Tuning a nanobody against a YlbF family regulator

The starting design is a 122-residue nanobody that sits across two helical stretches of a YlbF family regulator, reaching a nearby loop and the end of the target chain. All structures here are predicted, and every shift in binding comes from a computer model's assessment of those interfaces, with nothing measured.

Target sequence: MVLEEISELMEECNSKRQILKDYRESLQGSQKGLLKFASQNLPKDDLSDLEHFQNQFHIQLINIHDLRHDYKAYQQRLKVESQLHGGISDETLQKQKELQSQYDVLEDIIKGLNKNFAEFLQKPV

Starting nanobody: QVQLQESGGGLVQPGGSLRLSCSASGSISDLIRIGWYRQALGKQRELVANIAIGDFLFYIDSVKGRFTISRDNAKNMVYLQMNSLKPEDTAVYFCNAVTFSSRSPNGRARYWGQGTQVTVSS

Predicted complex (target, then binder):
């Protein structure tokens, strides 16, 4: 494992953490915008949908926070191993694959949530 | 009750630009969505673009890349920047708002402005 490859892994983590930050800000905006209507006397189906989206925004914001933290911890692990051993262990490389898998799953969930929310917002009168 | 007033229509040459404005009588941040429809002579009114809760944007395919919808919540204004205009964009443009409403059967109420004419012609 050469220094240039370690730098690429660090940049990948920075990229993923930034994309997750952008998702966080988007979901926070949707959550805030929706809270205005939570106490209104709306039809039961609309209230159920509002509760679903509020719950989903809350859950996924926690998942974003946790994954951003895990990427940061992984970056620290990369830095320490590189400095102490001049290379990255197989365990650390396997951790990168685990993070990528978690990221792909979470991104698909967030994209689906945003699509469903957009459809809810566009429902005909 | 939301009252909407459009402005900014006019006559332009093909390839030209116009910016439509819509003034709302209440807070636009309280709306599910606000945006623009258009109706060409002899045709049905069609959605053009809207902006919704969370700043979700929607555009019909024929205007993507040419039109930009935006809003100013402090001024209760919605704008449609129309670039690279084509004769096919000729229509009356209507501001439209949708809100949650406990008084409506499906939980939503729709409000319209009076419309502003856009004509793209040599």
């Amino acid at each position: 494992m050469v220094l240039e490859e370690i730098s690429e892994l660090m940049e990948e983590c920075n990229s993923k953490r930034q994309i997750l930050k952008d998702y966080r800000e988007s979901l926070q905006g949707s959550q805030k915008g929706l809270l205005k209507f939570a106490s209104q006397n709306l039809p039961k189906d609309d209230l159920s949908d509002l509760e679903h989206f509020q719950n989903q925004f809350h859950i996924q914001l926690i998942n974003i926070h946790d994954l951003r933290h895990d990427y940061k911890a992984y970056q620290q692990r990369l830095k320490v191993e590189s400095q102490l051993h001049g290379g990255i262990s197989d365990e650390t490389l396997q951790k990168q694959k685990e993070l990528q898998s978690q990221y792909d799953v979470l991104e698909d969930i967030i994209k689906g949530l945003n699509k469903n929310f957009a459809e809810f917002l566009q429902k005909p009168v | 009750q939301v009252q909407l007033q459009e402005s900014g229509g006019g006559l332009v040459q093909p390839g030209g630009s116009l910016r439509l404005s819509c003034s709302a009588s209440g807070s636009i941040s309280d709306l599910i969505r606000i945006g623009w429809y258009r109706q060409a002579l002899g045709k049905q009114r069609e959605l053009v673009a809207n902006i919704a809760i969370g700043d979700f944007l929607f555009y019909i395919d024929s205007v993507k890349g040419r039109f930009t919808i935006s809003r100013d919540n402090a001024k209760n204004m919605v704008y449609l920047q129309m670039n690279s205009l084509k004769p096919e964009d000729t229509a009356v443009y209507f501001c439209n708002a949708v809100t949650f409403s406990s008084r409506s059967p499906n939980g939503r109420a729709r409000y319209w402005g009076q419309g502003t004419q856009v004509t793209v012609s040599s």

Numbering runs sequentially along each chain, without an antibody scheme. In the binder's CDR1, Ser29 and Asp30 make polar contacts with target Lys36, Ile32 rests on Leu121, and Arg33 hydrogen bonds to the backbone of Leu121 and Lys123. In CDR2, Ile53 and Phe56 cover a hydrophobic target patch that includes Phe37, Phe117 and Leu121. In CDR3, Phe100 lies among target Phe37, Leu42, Leu50 and Phe120, while Val98, Asn106, Arg108 and Arg110 gather around the target's last residue, Val125.

Every change below is in the binder. Each mutant is built on and compared with the reference, meaning the best design so far.

Asn50Asp likely disfavors complex formation, and by a wide margin. Asn50 hydrogen bonds to target Gln122, whereas the mutant cannot be placed reliably on the target. Aspartate has nearly the same shape, so the lost hydrogen bond donor or the added negative charge is the probable cause.

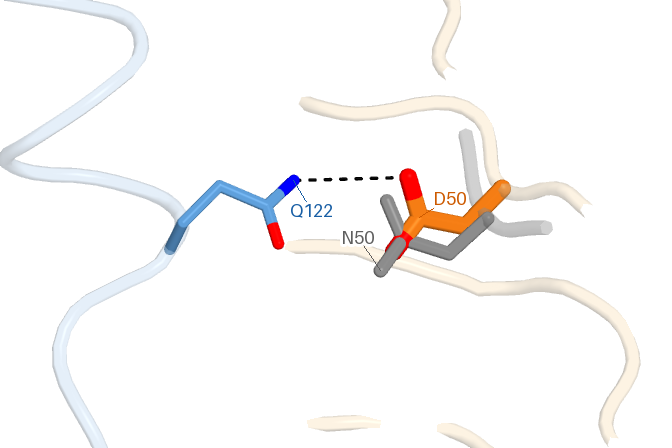
Asn50Asp beside target Gln122, with the old side chain in gray, the new one in orange and the target in blue. In every panel, a dashed line is a polar contact in that particular model; a bond that most other predictions lack is treated as absent in the text.

The Arg108Leu mutant looks like a far worse binder than the reference in the prediction. Arg108 forms a salt bridge with target Asp46, hydrogen bonds to the Phe120 backbone and lies against Lys123 and Val125. Leucine removes a positive charge near Lys123 but can supply neither polar bond, which may be why no dependable binding mode emerges.

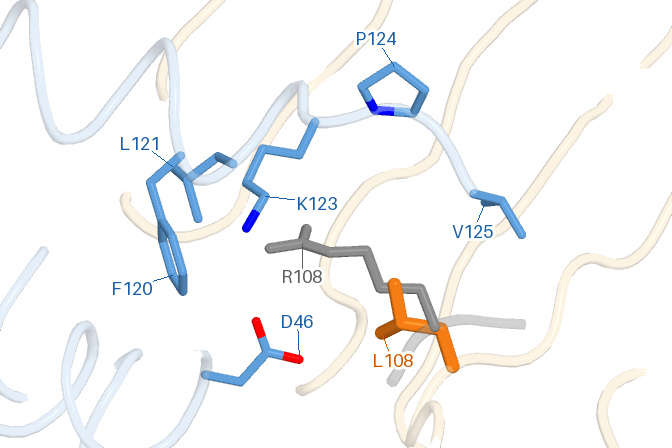
Arg108Leu laid onto the earlier pose, with target Asp46, Phe120, Lys123 and Val125.

For Asn106Tyr, the computed effect on binding is unfavorable. The small amide of Asn106 hydrogen bonds to the backbone of target Pro124 and Val125. Tyrosine loses those bonds and only grazes Asp46 and Val125, so its larger ring seems to offer little in return.

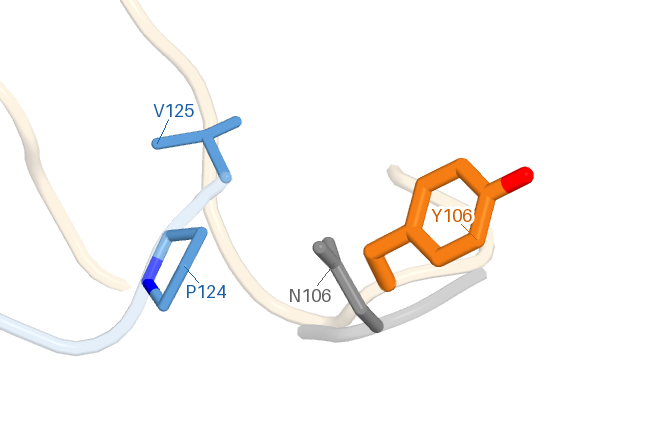
Asn106Tyr next to target Pro124 and Val125.

Under Gly107Asn, the interface is predicted to become weaker. Gly107 makes only glancing contact with target Pro43 and Asp46, and the mutant's placement is uncertain. Glycine may matter here because it allows a loop shape that other residues resist.

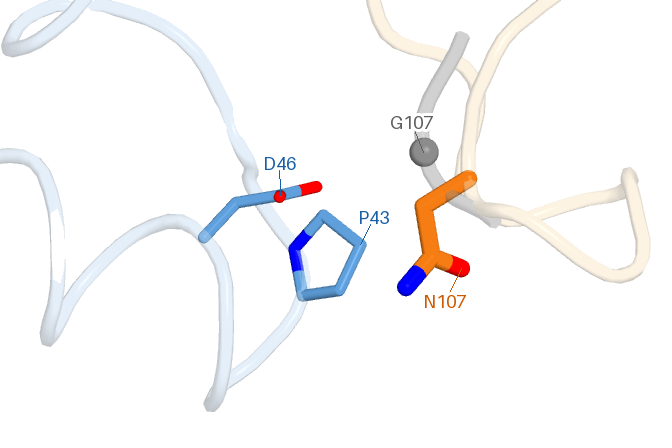
Gly107Asn near target Pro43 and Asp46.

If we introduce Asn106Leu, we should expect looser binding. The model finds no convincing arrangement for this complex. Leucine is close to asparagine in size but has no polar group, so together with the tyrosine result this suggests that the amide's bonds to the target backbone are what count.

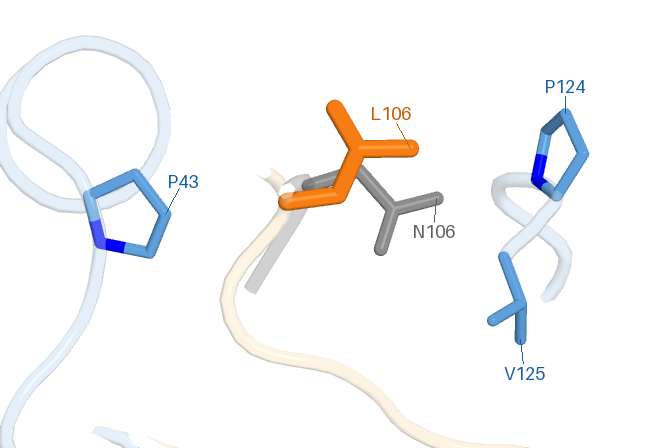
Asn106Leu with target Pro43, Pro124 and Val125.

Gly107Leu is expected to lower affinity sharply. The light contact with target Pro43 and Asp46 gives way to a complex with no well-defined geometry. Both a polar and a hydrophobic replacement have now lost ground, which points to limited room or a need for glycine's backbone freedom.

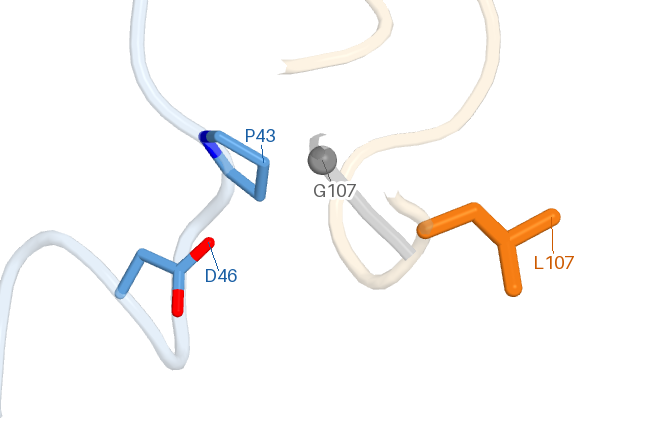
Gly107Leu alongside target Pro43 and Asp46.

Val98Leu likely disfavors complex formation strongly. Val98 rests against target Val125, and with leucine the binder has no trustworthy placement. Both side chains are hydrophobic, so shape is the plausible issue: the longer one may crowd the space where the target's tail sits.

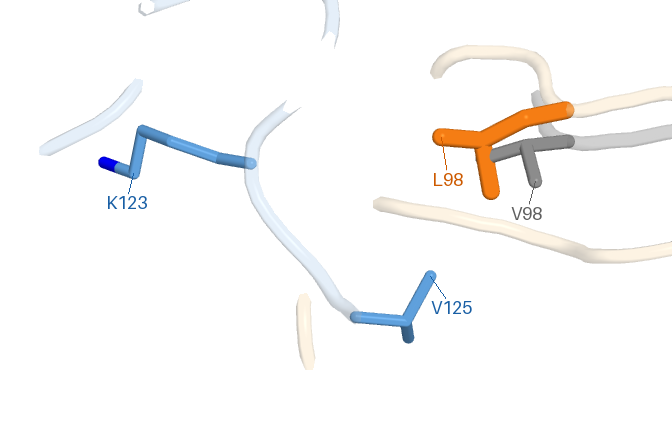
Val98Leu near target Lys123 and Val125.

The Arg110Gln mutant is modelled as a better binder than the starting design, and it becomes the reference. Both side chains lie against target Val125, so that contact does not explain the gain. One possibility is that less positive charge helps in a region already holding binder Arg108 and target Lys123. In this new model, Arg108 lacks its salt bridge to Asp46, and binder Arg33 also bonds to the Gln122 backbone.

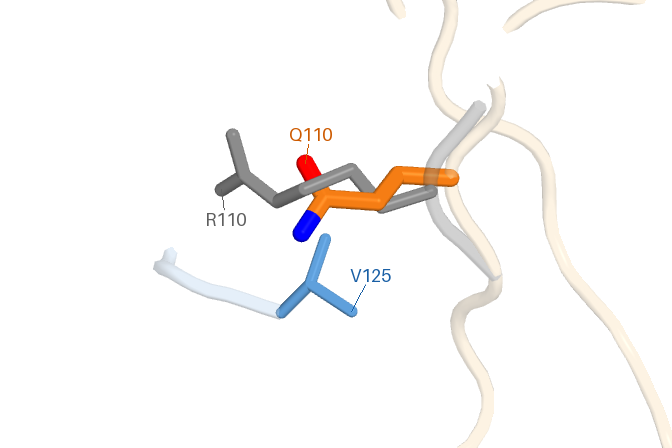
Arg110Gln against target Val125.

For Arg33Val/Arg108Trp, the predicted effect is very unfavorable. Between them, the two arginines hydrogen bond to the target backbone from Phe120 through Lys123, and without them the docking is unresolved. Valine has no side-chain donor and tryptophan is bulky and rigid, but the blame cannot be divided between them.

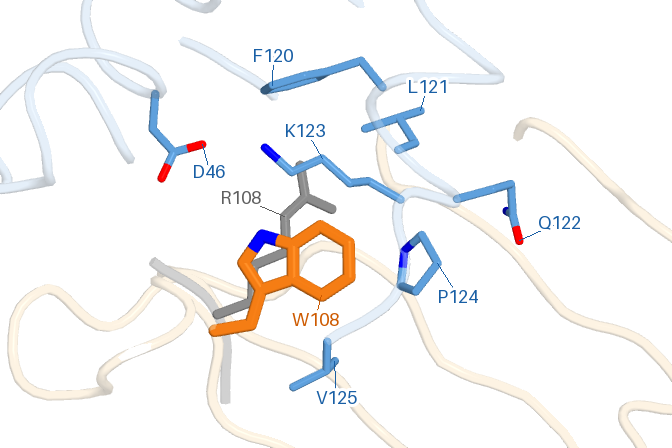
Arg108Trp from the double mutant, laid onto the earlier pose, with target Asp46 and Phe120 through Val125.

Under Arg108Lys, the modelled interface becomes weaker. Lysine makes a salt bridge with target Asp46 and still touches Val125, but it gives up the Phe120 backbone bond and the packing against Lys123. Binder Arg33 also loses its bond to the Gln122 backbone. Positive charge alone appears insufficient, and arginine's reach and multiple donors probably matter.

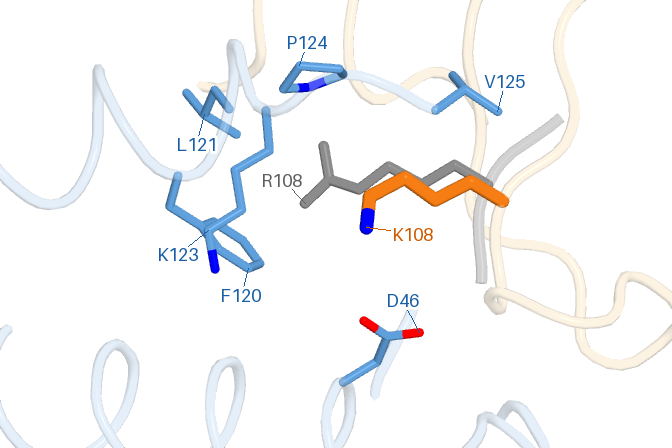
Arg108Lys among target Asp46, Phe120, Lys123 and Val125.

If we introduce Arg33His/Ile53Thr, the prediction is much looser binding. In the reference, Arg33 bonds to the target backbone at Leu121 through Lys123, and Ile53 covers target Gly33, Phe37, Phe117 and Leu121. The mutant has no reliable fit. Histidine may be too short for those bonds and threonine too polar for that patch, though neither change is tested alone.

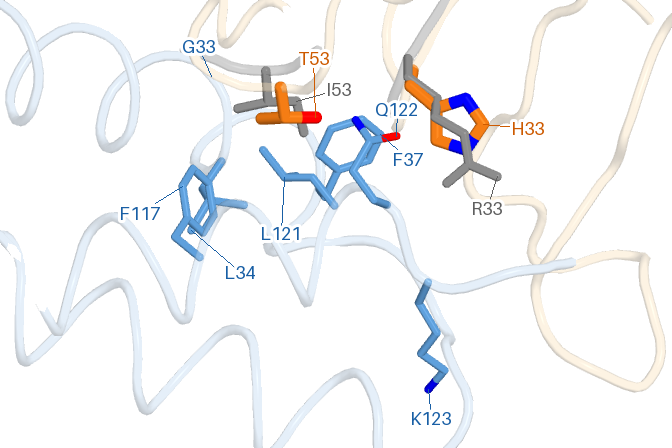
Arg33His/Ile53Thr laid onto the earlier pose, with target Gly33, Phe37, Phe117 and Leu121 through Lys123.

Phe58Lys is expected to raise affinity, and it joins Arg110Gln in the reference. Phenylalanine hardly reaches target Gln122, whereas lysine settles against it, and a flexible chain with a charged tip plausibly suits this polar neighbor better. Elsewhere, binder Ser102 gains contact with target Asn41, and Arg108 recovers the Asp46 salt bridge while losing its Phe120 backbone bond. That particular bond therefore seems dispensable.

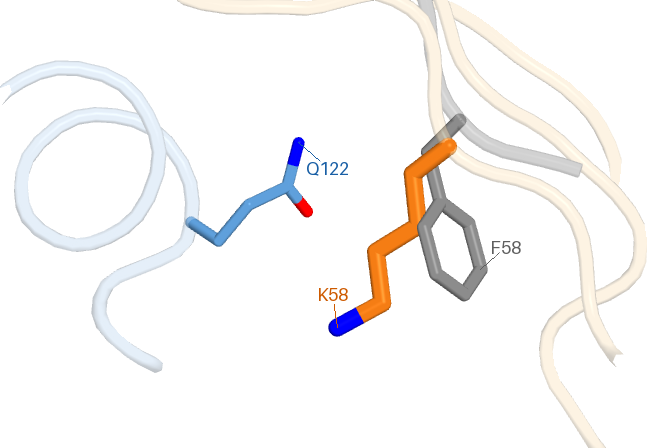
Phe58Lys beside target Gln122.

Asp30Leu/Ser102Val likely favors complex formation, and both changes are carried forward. Leu30 stays against target Lys36 but gives up the salt bridge, while binder Ser29 trades its hydrogen bond to that lysine for packing. Where Ser102 touched only target Asn41, valine also reaches the nonpolar Leu42 and Pro43. Binder Ile53 adds contact with Leu34, and Phe100 with Pro43. Broader hydrophobic contact may outweigh the lost polar bonds, but neither change can be credited separately.

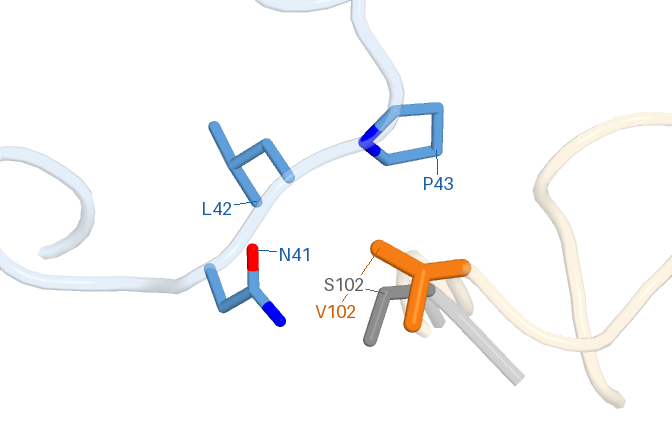
Ser102Val with target Asn41, Leu42 and Pro43, the old binder laid onto the new pose.

The Phe100Val mutant comes out of the computation as a far worse binder than the reference. Valine keeps contact with target Phe37, Leu42 and Pro43 but falls short of Asp46, Leu50 and Phe120. Binder Ile53 also loses Leu34 and Phe117. New contacts elsewhere, including backbone hydrogen bonds to target Gln40 and Lys123, do not compensate, suggesting that this pocket needs a large side chain to fill it.

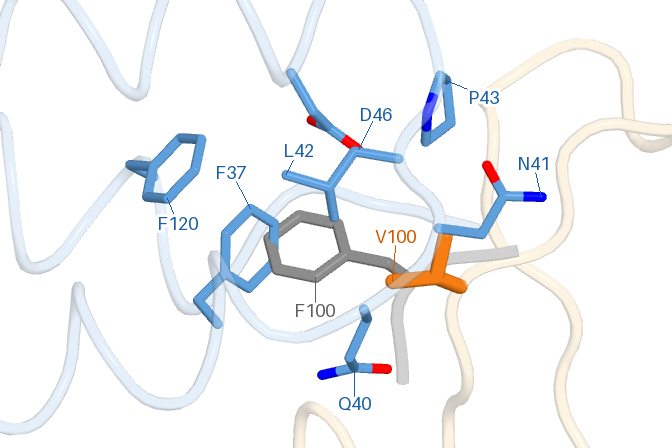
Phe100Val among target Phe37, Leu42, Pro43, Asp46 and Phe120.

For Asn50Gln, the expected effect on binding is unfavorable. The hydrogen bond to target Gln122 survives, but binder Lys58 loses contact with that residue and Phe56 loses Asn114, even as Leu30 picks up Phe37 and Gln40. The extra methylene may nudge CDR2 out of position. Taken with the aspartate result, this suggests that both the length and the neutral amide of asparagine matter.

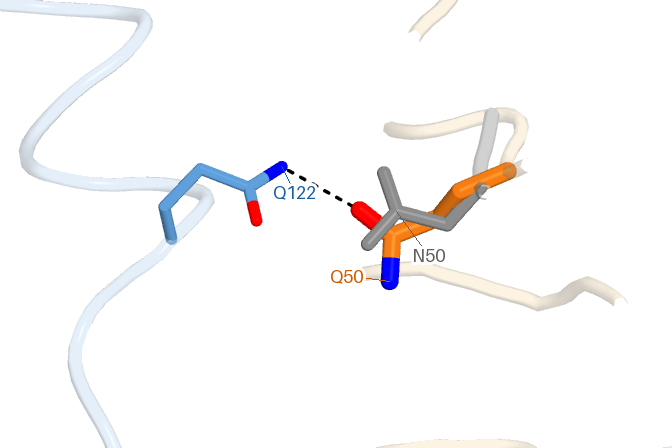
Asn50Gln next to target Gln122.

Under Leu31Asp/Ala109Ile, the interface is predicted to become much weaker. Before and after, position 31 only brushes target Phe37 and position 109 only brushes Val125. Binder Arg33 and Arg108 even regain bonds to the target backbone, so the contacts do not explain the loss. Either change might disturb the nanobody's own loops.

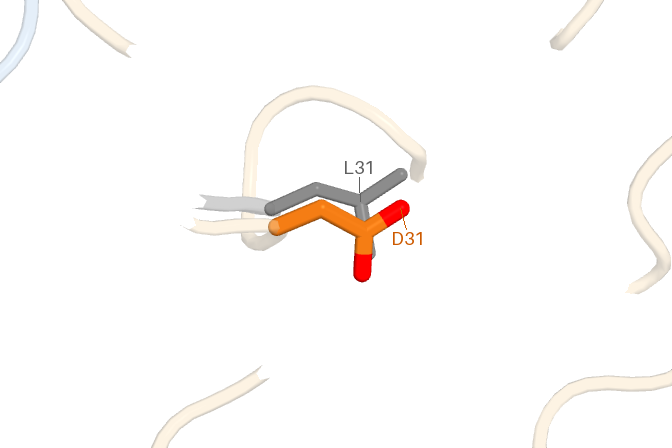
Leu31Asp, with no target residue close enough to be drawn.

The best design overall is Asp30Leu/Phe58Lys/Ser102Val/Arg110Gln. It is predicted to bind far better than the starting nanobody, and its interface is modelled with confidence.

Final nanobody: QVQLQESGGGLVQPGGSLRLSCSASGSISLLIRIGWYRQALGKQRELVANIAIGDFLKYIDSVKGRFTISRDNAKNMVYLQMNSLKPEDTAVYFCNAVTFSVRSPNGRAQYWGQGTQVTVSS

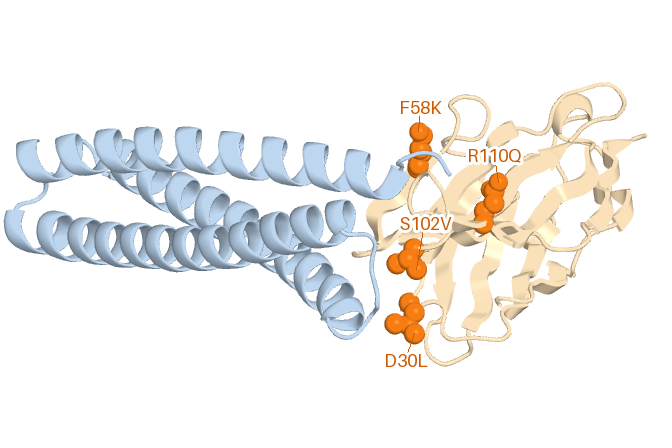
The whole final complex, with the target in pale blue, the binder in pale orange and the side chains that differ from the start as orange spheres.

For this target, the predictions favor a hydrophobic center flanked by precisely sized polar groups. On the binder, that means a large ring at position 100 reaching target Leu50 and Phe120, with Ile53 and Phe56 retained over the helical patch. Around the target's last residues, they favor short amides at binder positions 50 and 106, a compact valine at 98, glycine at 107, and arginine at 108 near target Asp46. Binder Arg33 also appears worth keeping for its backbone bonds, although it, like Ile53, is only changed in pairs.

The predicted gains lie around that center: lysine at 58 against target Gln122, neutral glutamine at 110 beside Val125, and Leu30 and Val102 as a pair against Lys36 and the Asn41 to Pro43 loop. The predictions argue against shrinking binder Phe100, lengthening Val98 or Asn50, putting an acid at 50, adding a side chain at 107, making 106 hydrophobic, combining Asp31 with Ile109, or replacing Arg108, even with lysine.